Student: The target is monothiol bacilliredoxin BrxC from Bacillus subtilis.

Its sequence is: MAKQLIQSEEEFKRIAEQEGVFVFLKHSTTCPISQAAFHEFDAFANQHEDVPAYYLQVQEARPLSNFIAETYGVKHESPQIFIIQNGEVKWHTSHSQITEAAIEQHLS

The starting minibinder is: NRELMKRLKDLKKKFRKAIEAGDDKAIDKYEKEVVKMLREAGQEKHANMLDQKMNKLKKEGDKDDMIDMMDQYLVVLAEKLGLDASKLFQ

The two are predicted to dock like this:
Amino acid sequence: MAKQLIQSEEEFKRIAEQEGVFVFLKHSTTCPISQAAFHEFDAFANQHEDVPAYYLQVQEARPLSNFIAETYGVKHESPQIFIIQNGEVKWHTSHSQITEAAIEQHLS
Amino acid sequence: NRELMKRLKDLKKKFRKAIEAGDDKAIDKYEKEVVKMLREAGQEKHANMLDQKMNKLKKEGDKDDMIDMMDQYLVVLAEKLGLDASKLFQ
């Protein structure tokens, strides 16, 4: 299972305690435009199974989406991806800038 | 380039402000302006999709999804106009 859906603040708090690096995507399910970013994220997750990869569906988990923006002090966008390392945001980007190559570039 | 990016940033801000104020006429005005710009940029399918989906969200009263959707189409528009879309969310 390369990617894991997270729906609650409790689930997110647990994964946020991880040491090391993980990636997290805010996915938009009501806008077909965001499908390209989701496919790039899925491709990344399948190619890098050693990196924990999580996502939420903004329309189904708006409270969690808001919690993430508050927790990290990063303005909400959708789609939006984060690389979290040792509890801090290492990198984030949004929309069409979400590509497998961009995620790989910022992992190290 | 600068004038077009300023216009897109203004539309982004004005649409959000209209949503927060519950100003249905302004919401419709700014949405239609983006639809028109998409058509002028040759993006007829995107323009039709924004128009249809935004009308559905207006009926449902889902303000957060309306803002997210407008932001996404403003990014598409910036890209099709050859602008740096990342500047829309700085």
């Amino acid at each position: 299972m390369a990617k894991q859906l997270i729906q609650s603040e409790e689930e997110f708090k647990r994964i946020a305690e991880q040491e090391g690096v993980f990636v997290f995507l805010k996915h938009s399910t009501t806008c077909p435009i965001s499908q390209a970013a989701f496919h790039e994220f899925d491709a990344f997750a399948n190619q890098h199974e050693d990196v924990p990869a999580y996502y939420l569906q903004v329309q189904e988990a708006r409270p969690l989406s808001n919690f993430i923006a508050e927790t990290y002090g990063v303005k909400h966008e959708s789609p939006q991806i984060f690389i979290i390392q040792n509890g801090e945001v290492k990198w984030h980007t949004s929309h069409s800038q979400i590509t497998e190559a961009a995620i790989e570039q910022h992992l190290s | 380039n600068r004038e077009l990016m300023k216009r897109l940033k203004d539309l982004k801000k004005k649409f959000r402000k209209a949503i927060e104020a519950g100003d249905d006429k302004a919401i419709d005005k700014y949405e239609k302006e983006v639809v028109k710009m998409l058509r002028e940029a040759g993006q007829e399918k995107h323009a039709n999709m924004l128009d249809q989906k935004m009308n559905k969200l207006k009926k449902e009263g889902d303000k957060d999804d309306m803002i997210d959707m407008m932001d996404q189409y403003l990014v598409v528009l910036a890209e099709k106009l050859g602008l740096d879309a990342s500047k829309l969310f700085q």

All structures and binding effects here are model predictions, and experiments might show something different.

In the first candidate, Asp64Gln changes a residue on binder helix 4 that rests against target Arg62. Is it predicted to strengthen or weaken binding?

Tutor: It is predicted to weaken it. Gln64 touches target Arg62 and His76, but binder Asp65 loses its salt bridge to that arginine, which may be the cost. Only improvements carry forward, so the starting sequence remains the working design.

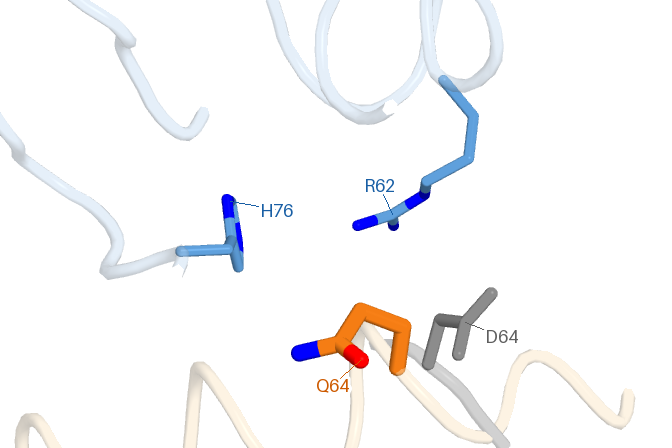
Asp64Gln beside target Arg62 and His76, with the old side chain gray, the new one orange and target residues blue. These views use one predicted model apiece and draw its polar contacts as dashes; a bond that most other predictions lack is treated as absent in the text.

Student: Binder Gln72 hydrogen-bonds to target Ser28 and Ser78 and touches Cys31 and Pro79. How would you rate Gln72Ser for binding?

Tutor: Harmful, the predictions suggest. Ser72 keeps only target Cys31, and the binder shifts. Serine seems too short to preserve those bonds in this setting.

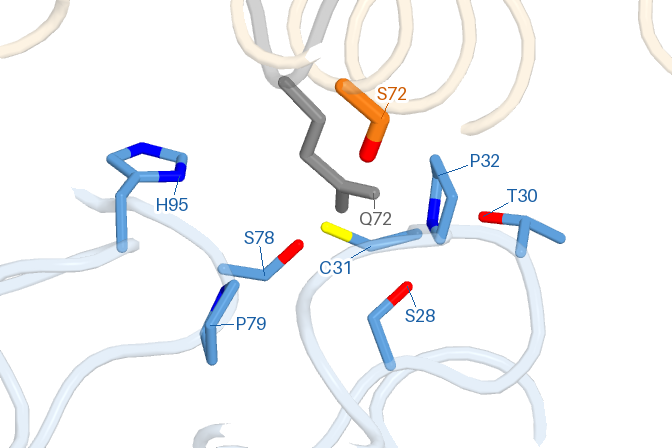
Gln72Ser near target Ser28, Cys31, Ser78 and Pro79.

Student: Met49, on binder helix 3, lies against target Pro32. True or false: Met49Trp would favor binding.

Tutor: False; predicted binding is about the same. Tryptophan meets the same proline, and its bulk apparently adds little. Met49 stays.

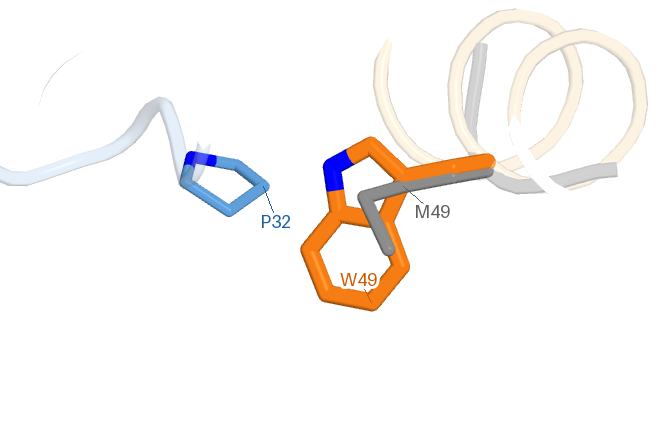
Met49Trp beside target Pro32.

Student: Val75, on binder helix 4, touches target His95. Is Val75His likely to make the binder stickier?

Tutor: No, it is predicted to be less sticky. His75 keeps that contact, reaches target Gln97 and hydrogen-bonds to Ser96. Contacts lost elsewhere, with target Ser28 and Ser94, may outweigh these gains.

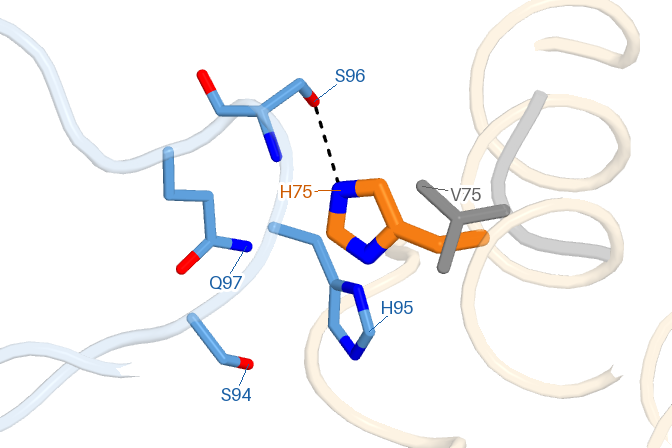
Val75His near target His95, Ser96 and Gln97.

Student: Binder Asp65 hydrogen-bonds to target Gln59 and forms a salt bridge with Arg62. Should I expect Asp65Glu to boost binding?

Tutor: Yes, a slight boost is predicted. Glu65 keeps both interactions and adds a hydrogen bond to target Thr30, probably through its longer reach. It joins the working design.

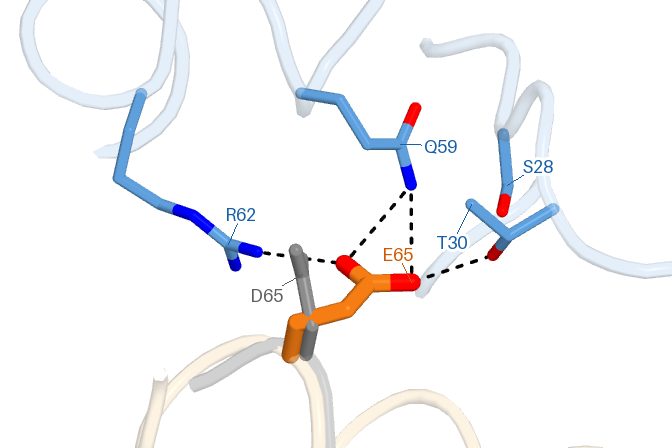
Asp65Glu among target Thr30, Gln59 and Arg62.

Student: In this background, binder Gln72 bonds to target Ser28 and the Ser78 backbone. Gln72Ser would impair recognition. True?

Tutor: True, according to the predictions. Ser72 touches target Cys31 and Pro32 but makes neither hydrogen bond, which likely explains the decline.

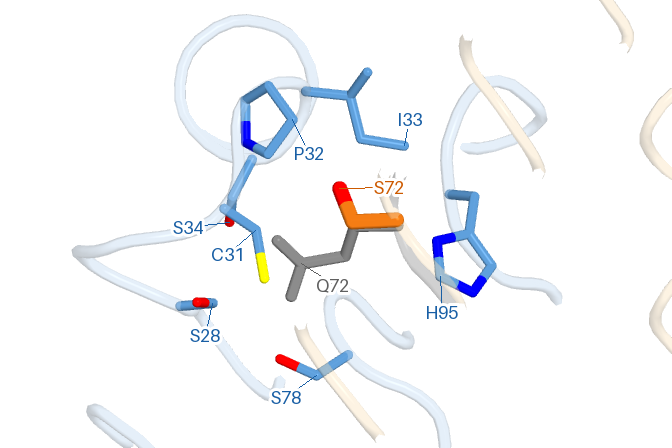
Gln72Ser near target Ser28, Cys31, Pro32 and Ser78.

Student: Binder Asp64 still rests on target Arg62. Would Asp64Glu strengthen or weaken binding?

Tutor: It is predicted to weaken it slightly. Glu64 gains a salt bridge to target Arg62 and a hydrogen bond to Asn66, so the contacts don't explain the result.

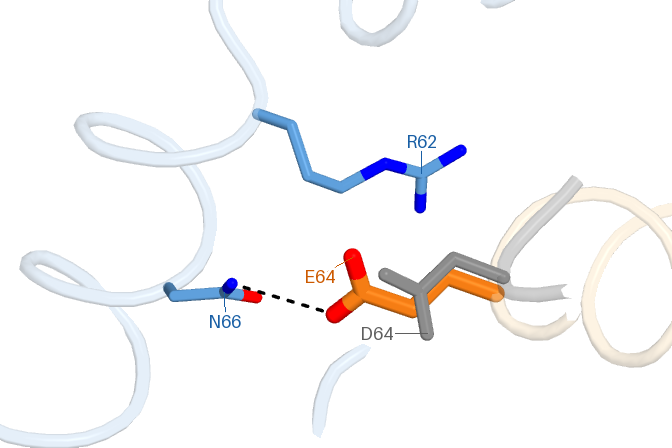
Asp64Glu beside target Arg62 and Asn66.

Student: Next is Asp64Glu/Asp71Gln/Gln72Ser/Phe89Leu. Asp64 touches target Arg62, Asp71 sits near target Glu77, and Gln72 bonds to target Ser28 and Ser78. Phe89, on helix 5, touches target Glu77, Ser94 and His95. How do you rate this candidate?

Tutor: Beneficial, by a large predicted margin, and all four mutations enter the working design. Gln71 hydrogen-bonds to target Glu77, plausibly relieving repulsion between two acids. Ser72 touches target Ile33 and bonds to the Ser78 backbone, Glu64 stays on target Arg62, and Leu89 keeps only target Glu77. Binder Met69 now meets target Cys31, while Glu65 trades its hydrogen bond with target Gln59 for one with Ser28. Two of these mutations are unfavorable alone, so context seems to matter, and this candidate cannot credit any single one.

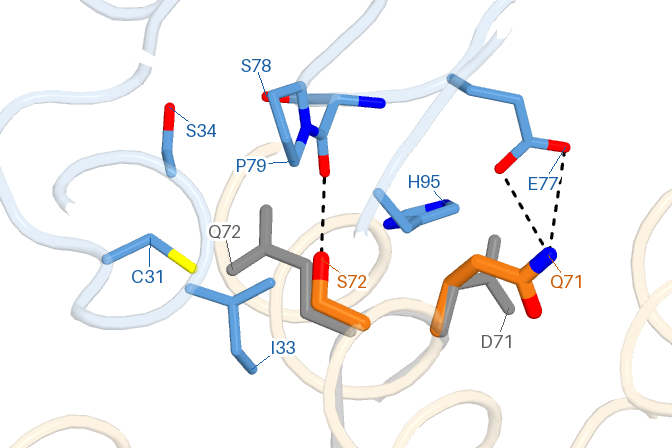
Gln72Ser and Asp71Gln near target Ile33, Glu77 and Ser78.

Student: Binder Tyr73 leans on target Ile33. True or false: Tyr73Leu would favor binding.

Tutor: False; predicted binding falls sharply. Leu73 still touches target Ile33, but binder Ser72 and Val76 lose it, and Met69 leaves target Cys31. The ring may support the packing around it.

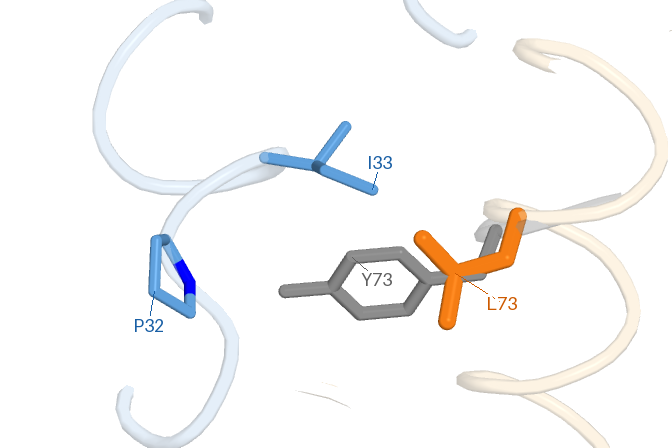
Tyr73Leu beside target Pro32 and Ile33.

Student: Binder Leu89 touches target Glu77. Is Leu89Phe likely to make the binder stickier?

Tutor: No, it is expected to be far less sticky. Phe89 adds contacts with target Lys75 and His95, yet binder Ser72 loses target Ile33. This isolates leucine as important here, perhaps because it lets helix 4 settle better.

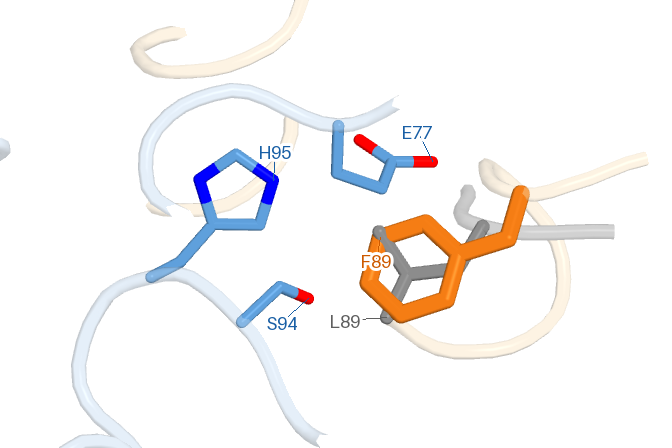
Leu89Phe near target Glu77, Ser94 and His95.

Student: Binder Glu65 bonds to target Ser28, Thr30 and Arg62, while binder Met69, Val76 and Leu89 touch target Cys31, Ile33 and Glu77, respectively. Should I expect a boost from Glu65Trp/Met69Leu/Val76Trp/Leu89His?

Tutor: No, expect a steep decline. No reliable bound arrangement emerges. Losing Glu65's polar bonds while adding two bulky rings could be responsible, but the effects can't be separated.

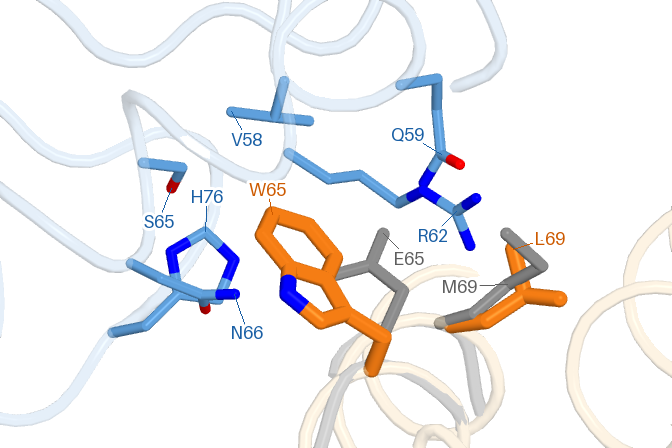
Glu65Trp and Met69Leu, with the old binder overlaid on the new pose, near target Gln59, Arg62 and His76.

Student: Binder Glu64 lies against target Arg62. Glu64Lys would impair recognition. True?

Tutor: True, and severely in the prediction, which cannot place the binder with confidence. A positive lysine beside that arginine probably repels it.

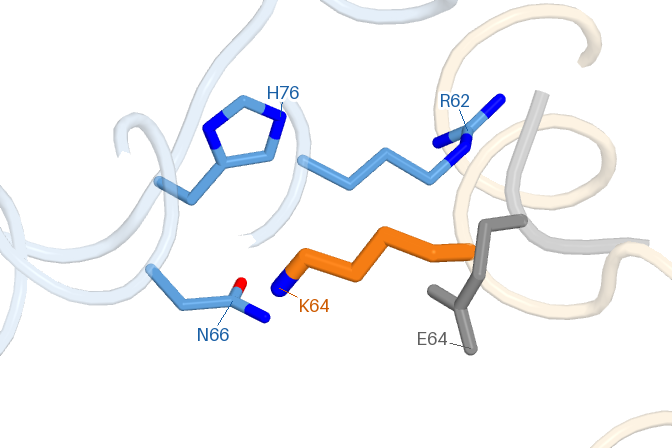
Glu64Lys with target Arg62, Asn66 and His76.

Student: Consider Lys12Arg/Met49Ile/Glu65Asp/Leu89Phe. Lys12, on helix 1, is near target Lys75, Met49 touches target Pro32, Glu65 bonds to target Ser28, Thr30 and Arg62, and Leu89 meets target Glu77. Stronger or weaker binding?

Tutor: Much weaker binding is predicted, with no dependable pose. Asp65 and Phe89 each fare worse in single comparisons, so both are suspects.

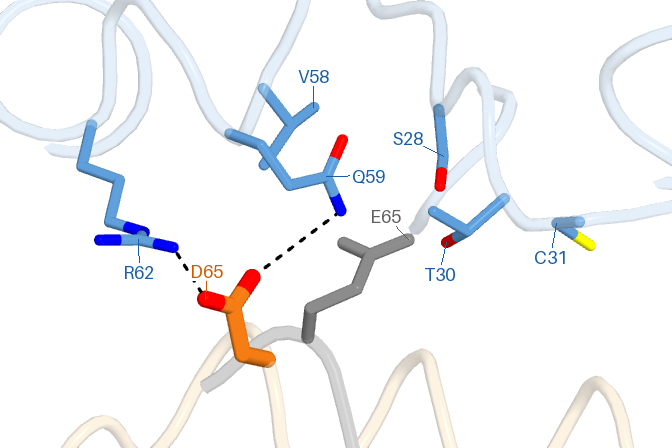
Glu65Asp with target Ser28, Thr30, Gln59 and Arg62.

Student: Binder Glu64 and Glu65 meet target Arg62, Gln71 bonds to target Glu77, and Ser72 contacts target Ile33 and Ser78. How would you rate Glu64Asp/Glu65Asp/Gln71Asp/Ser72Gln?

Tutor: Very harmful to predicted binding. Asp64 and Asp65 keep target Arg62, and Gln72 bonds to target Ser34 and Ser78. However, Asp65 misses target Ser28 and Thr30, and Asp71 again faces a like charge, both plausible costs. This candidate is the starting sequence plus Leu89, so that leucine alone cannot deliver the earlier gain.

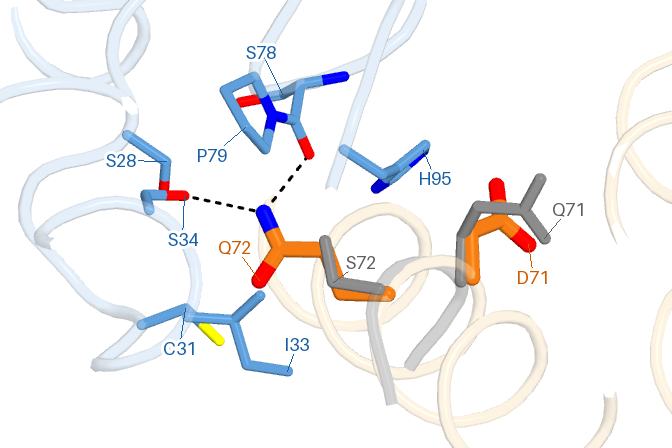
Ser72Gln and Gln71Asp near target Cys31, Ser34, Ser78 and His95.

Student: Next is Glu65Met/Asp68Glu/Ser72Ala/Val75Tyr. Glu65 and Asp68 both pair with target Arg62, Ser72 bonds to target Ser78, and Val75 touches target His95. True or false: this would favor binding.

Tutor: False; it is predicted to disfavor it. Glu68 retains bonds to target Arg62 and His76, and Tyr75 stays on target His95. Met65 and Ala72 still touch the target but lose their polar bonds, which may contribute, as may Gln71's lost bond to target Glu77.

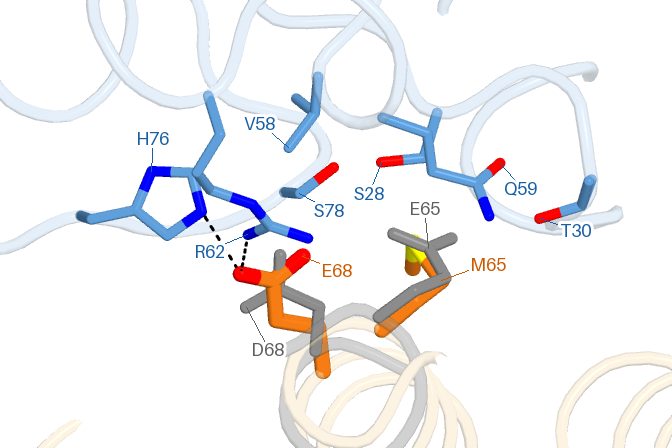
Glu65Met and Asp68Glu near target Ser28, Gln59, Arg62 and His76.

Student: Binder Met49 touches target Pro32, and binder Glu64, Glu65 and Asp68 surround target Arg62. Is Met49Leu/Glu64Tyr/Glu65Leu/Asp68Asn likely to be stickier?

Tutor: No, far less sticky as modelled. The binder docks differently, with Leu49 on target Glu100 and Ala101, Tyr64 and Asn68 on target Pro32, and Leu65 on target Ala36 and His39. Removing three acids probably releases its hold on the arginine.

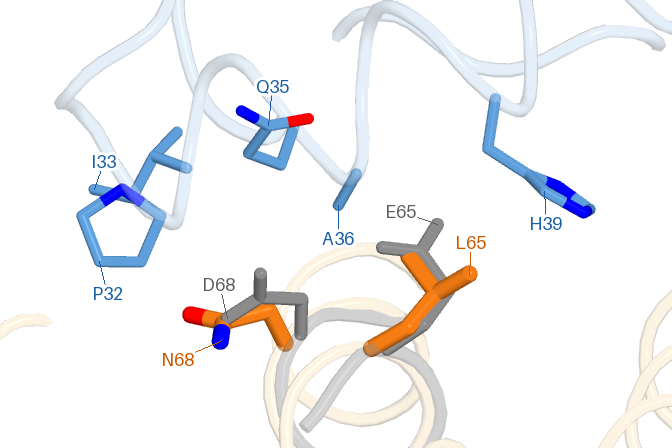
Glu65Leu and Asp68Asn, with the old binder overlaid on the new pose, near target Pro32, Ala36 and His39.

Student: Binder Met69, Gln71, Val75 and Glu79 contact target Cys31, Glu77, His95 and Ser96, respectively. Should I expect Met69Phe/Gln71Glu/Val75Lys/Glu79Ser to boost binding?

Tutor: No, expect a large decline, with the binder's placement uncertain. Returning an acid beside target Glu77 is one possible cause among several.

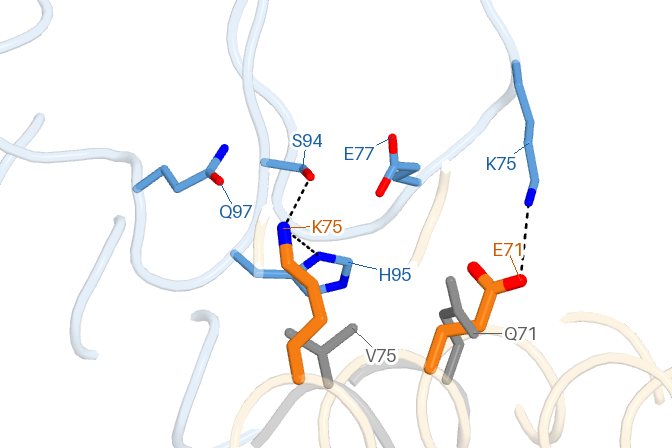
Val75Lys and Gln71Glu with target Lys75, Glu77 and His95.

Student: Binder Ser72 touches target Ile33 and bonds to the Ser78 backbone. Ser72His would impair recognition. True?

Tutor: True, predicted recognition suffers greatly. His72 keeps both contacts and adds target Cys31 and Ser34, but hydrogen bonds elsewhere to target Ser28 and Gln59 disappear. The larger side chain may nudge its neighbors out of position.

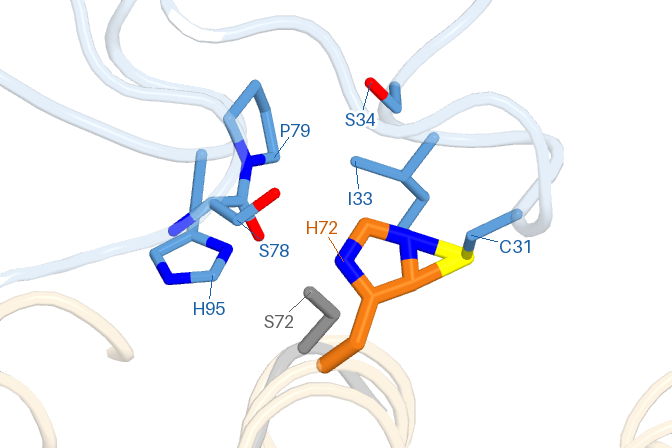
Ser72His near target Cys31, Ile33, Ser34 and Ser78.

Student: Lys56, on binder helix 3, has no lasting contact with the target. Would Lys56Gln strengthen or weaken binding?

Tutor: It is predicted to strengthen it, and it joins the working design. Gln56 makes no consistent contact either, so the interface doesn't explain the gain. Removing a positive charge might help indirectly.

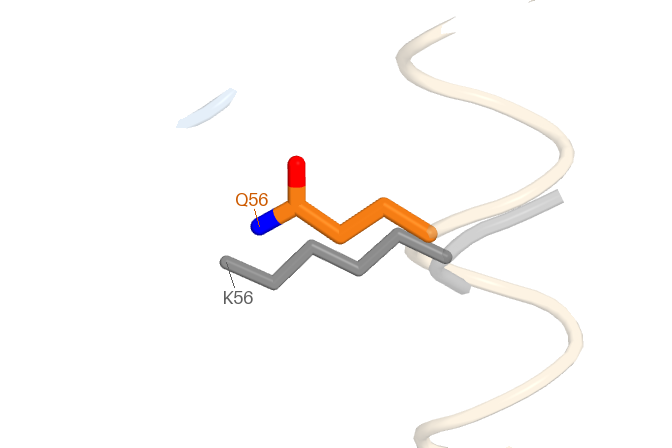
Lys56Gln, with no target residue close enough to be drawn.

Student: Which design is best overall?

Tutor: The one carrying Lys56Gln/Asp64Glu/Asp65Glu/Asp71Gln/Gln72Ser/Phe89Leu. It is predicted to bind far better than the starting design, with a confidently modelled interface.

Its sequence is: NRELMKRLKDLKKKFRKAIEAGDDKAIDKYEKEVVKMLREAGQEKHANMLDQKMNQLKKEGDKEEMIDMMQSYLVVLAEKLGLDASKLLQ

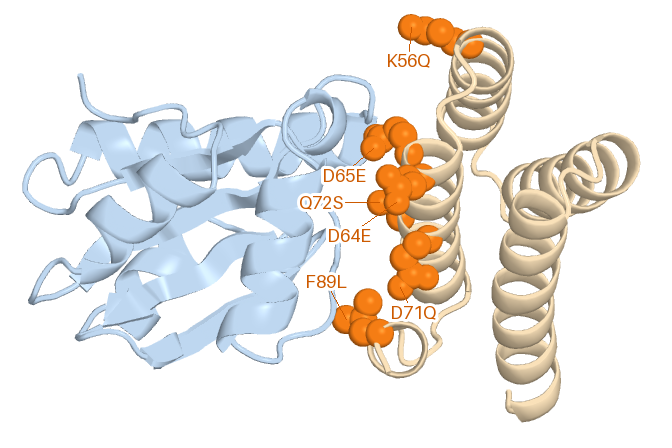
The final complex, with the target pale blue, the binder pale orange and side chains that differ from the start as orange spheres.

Student: What does this target want from a binder?

Tutor: The predictions favor an interface carried by binder helix 4. Its acids Glu64, Glu65 and Asp68 gather around target Arg62, with Glu65 long enough to reach target Ser28 and Thr30. Opposite target Glu77, a neutral hydrogen-bonding partner such as Gln71 appears preferable to an acid, though that mutation never occurs alone.

They also favor small Ser72, aromatic Tyr73 and compact Val76 against target Ile33, with Met69 on target Cys31 and Val75 on target His95. Ser72 is favored only in combination, and that combination needs leucine over phenylalanine at binder position 89. Away from the contacts, Gln56 is preferred to lysine.

The predictions discourage removing or reversing the negative charge near target Arg62, replacing Tyr73 with leucine, and putting histidine at binder positions 72 or 75. Extra contacts at one residue often accompany losses elsewhere, so each mutation is best judged across the whole interface.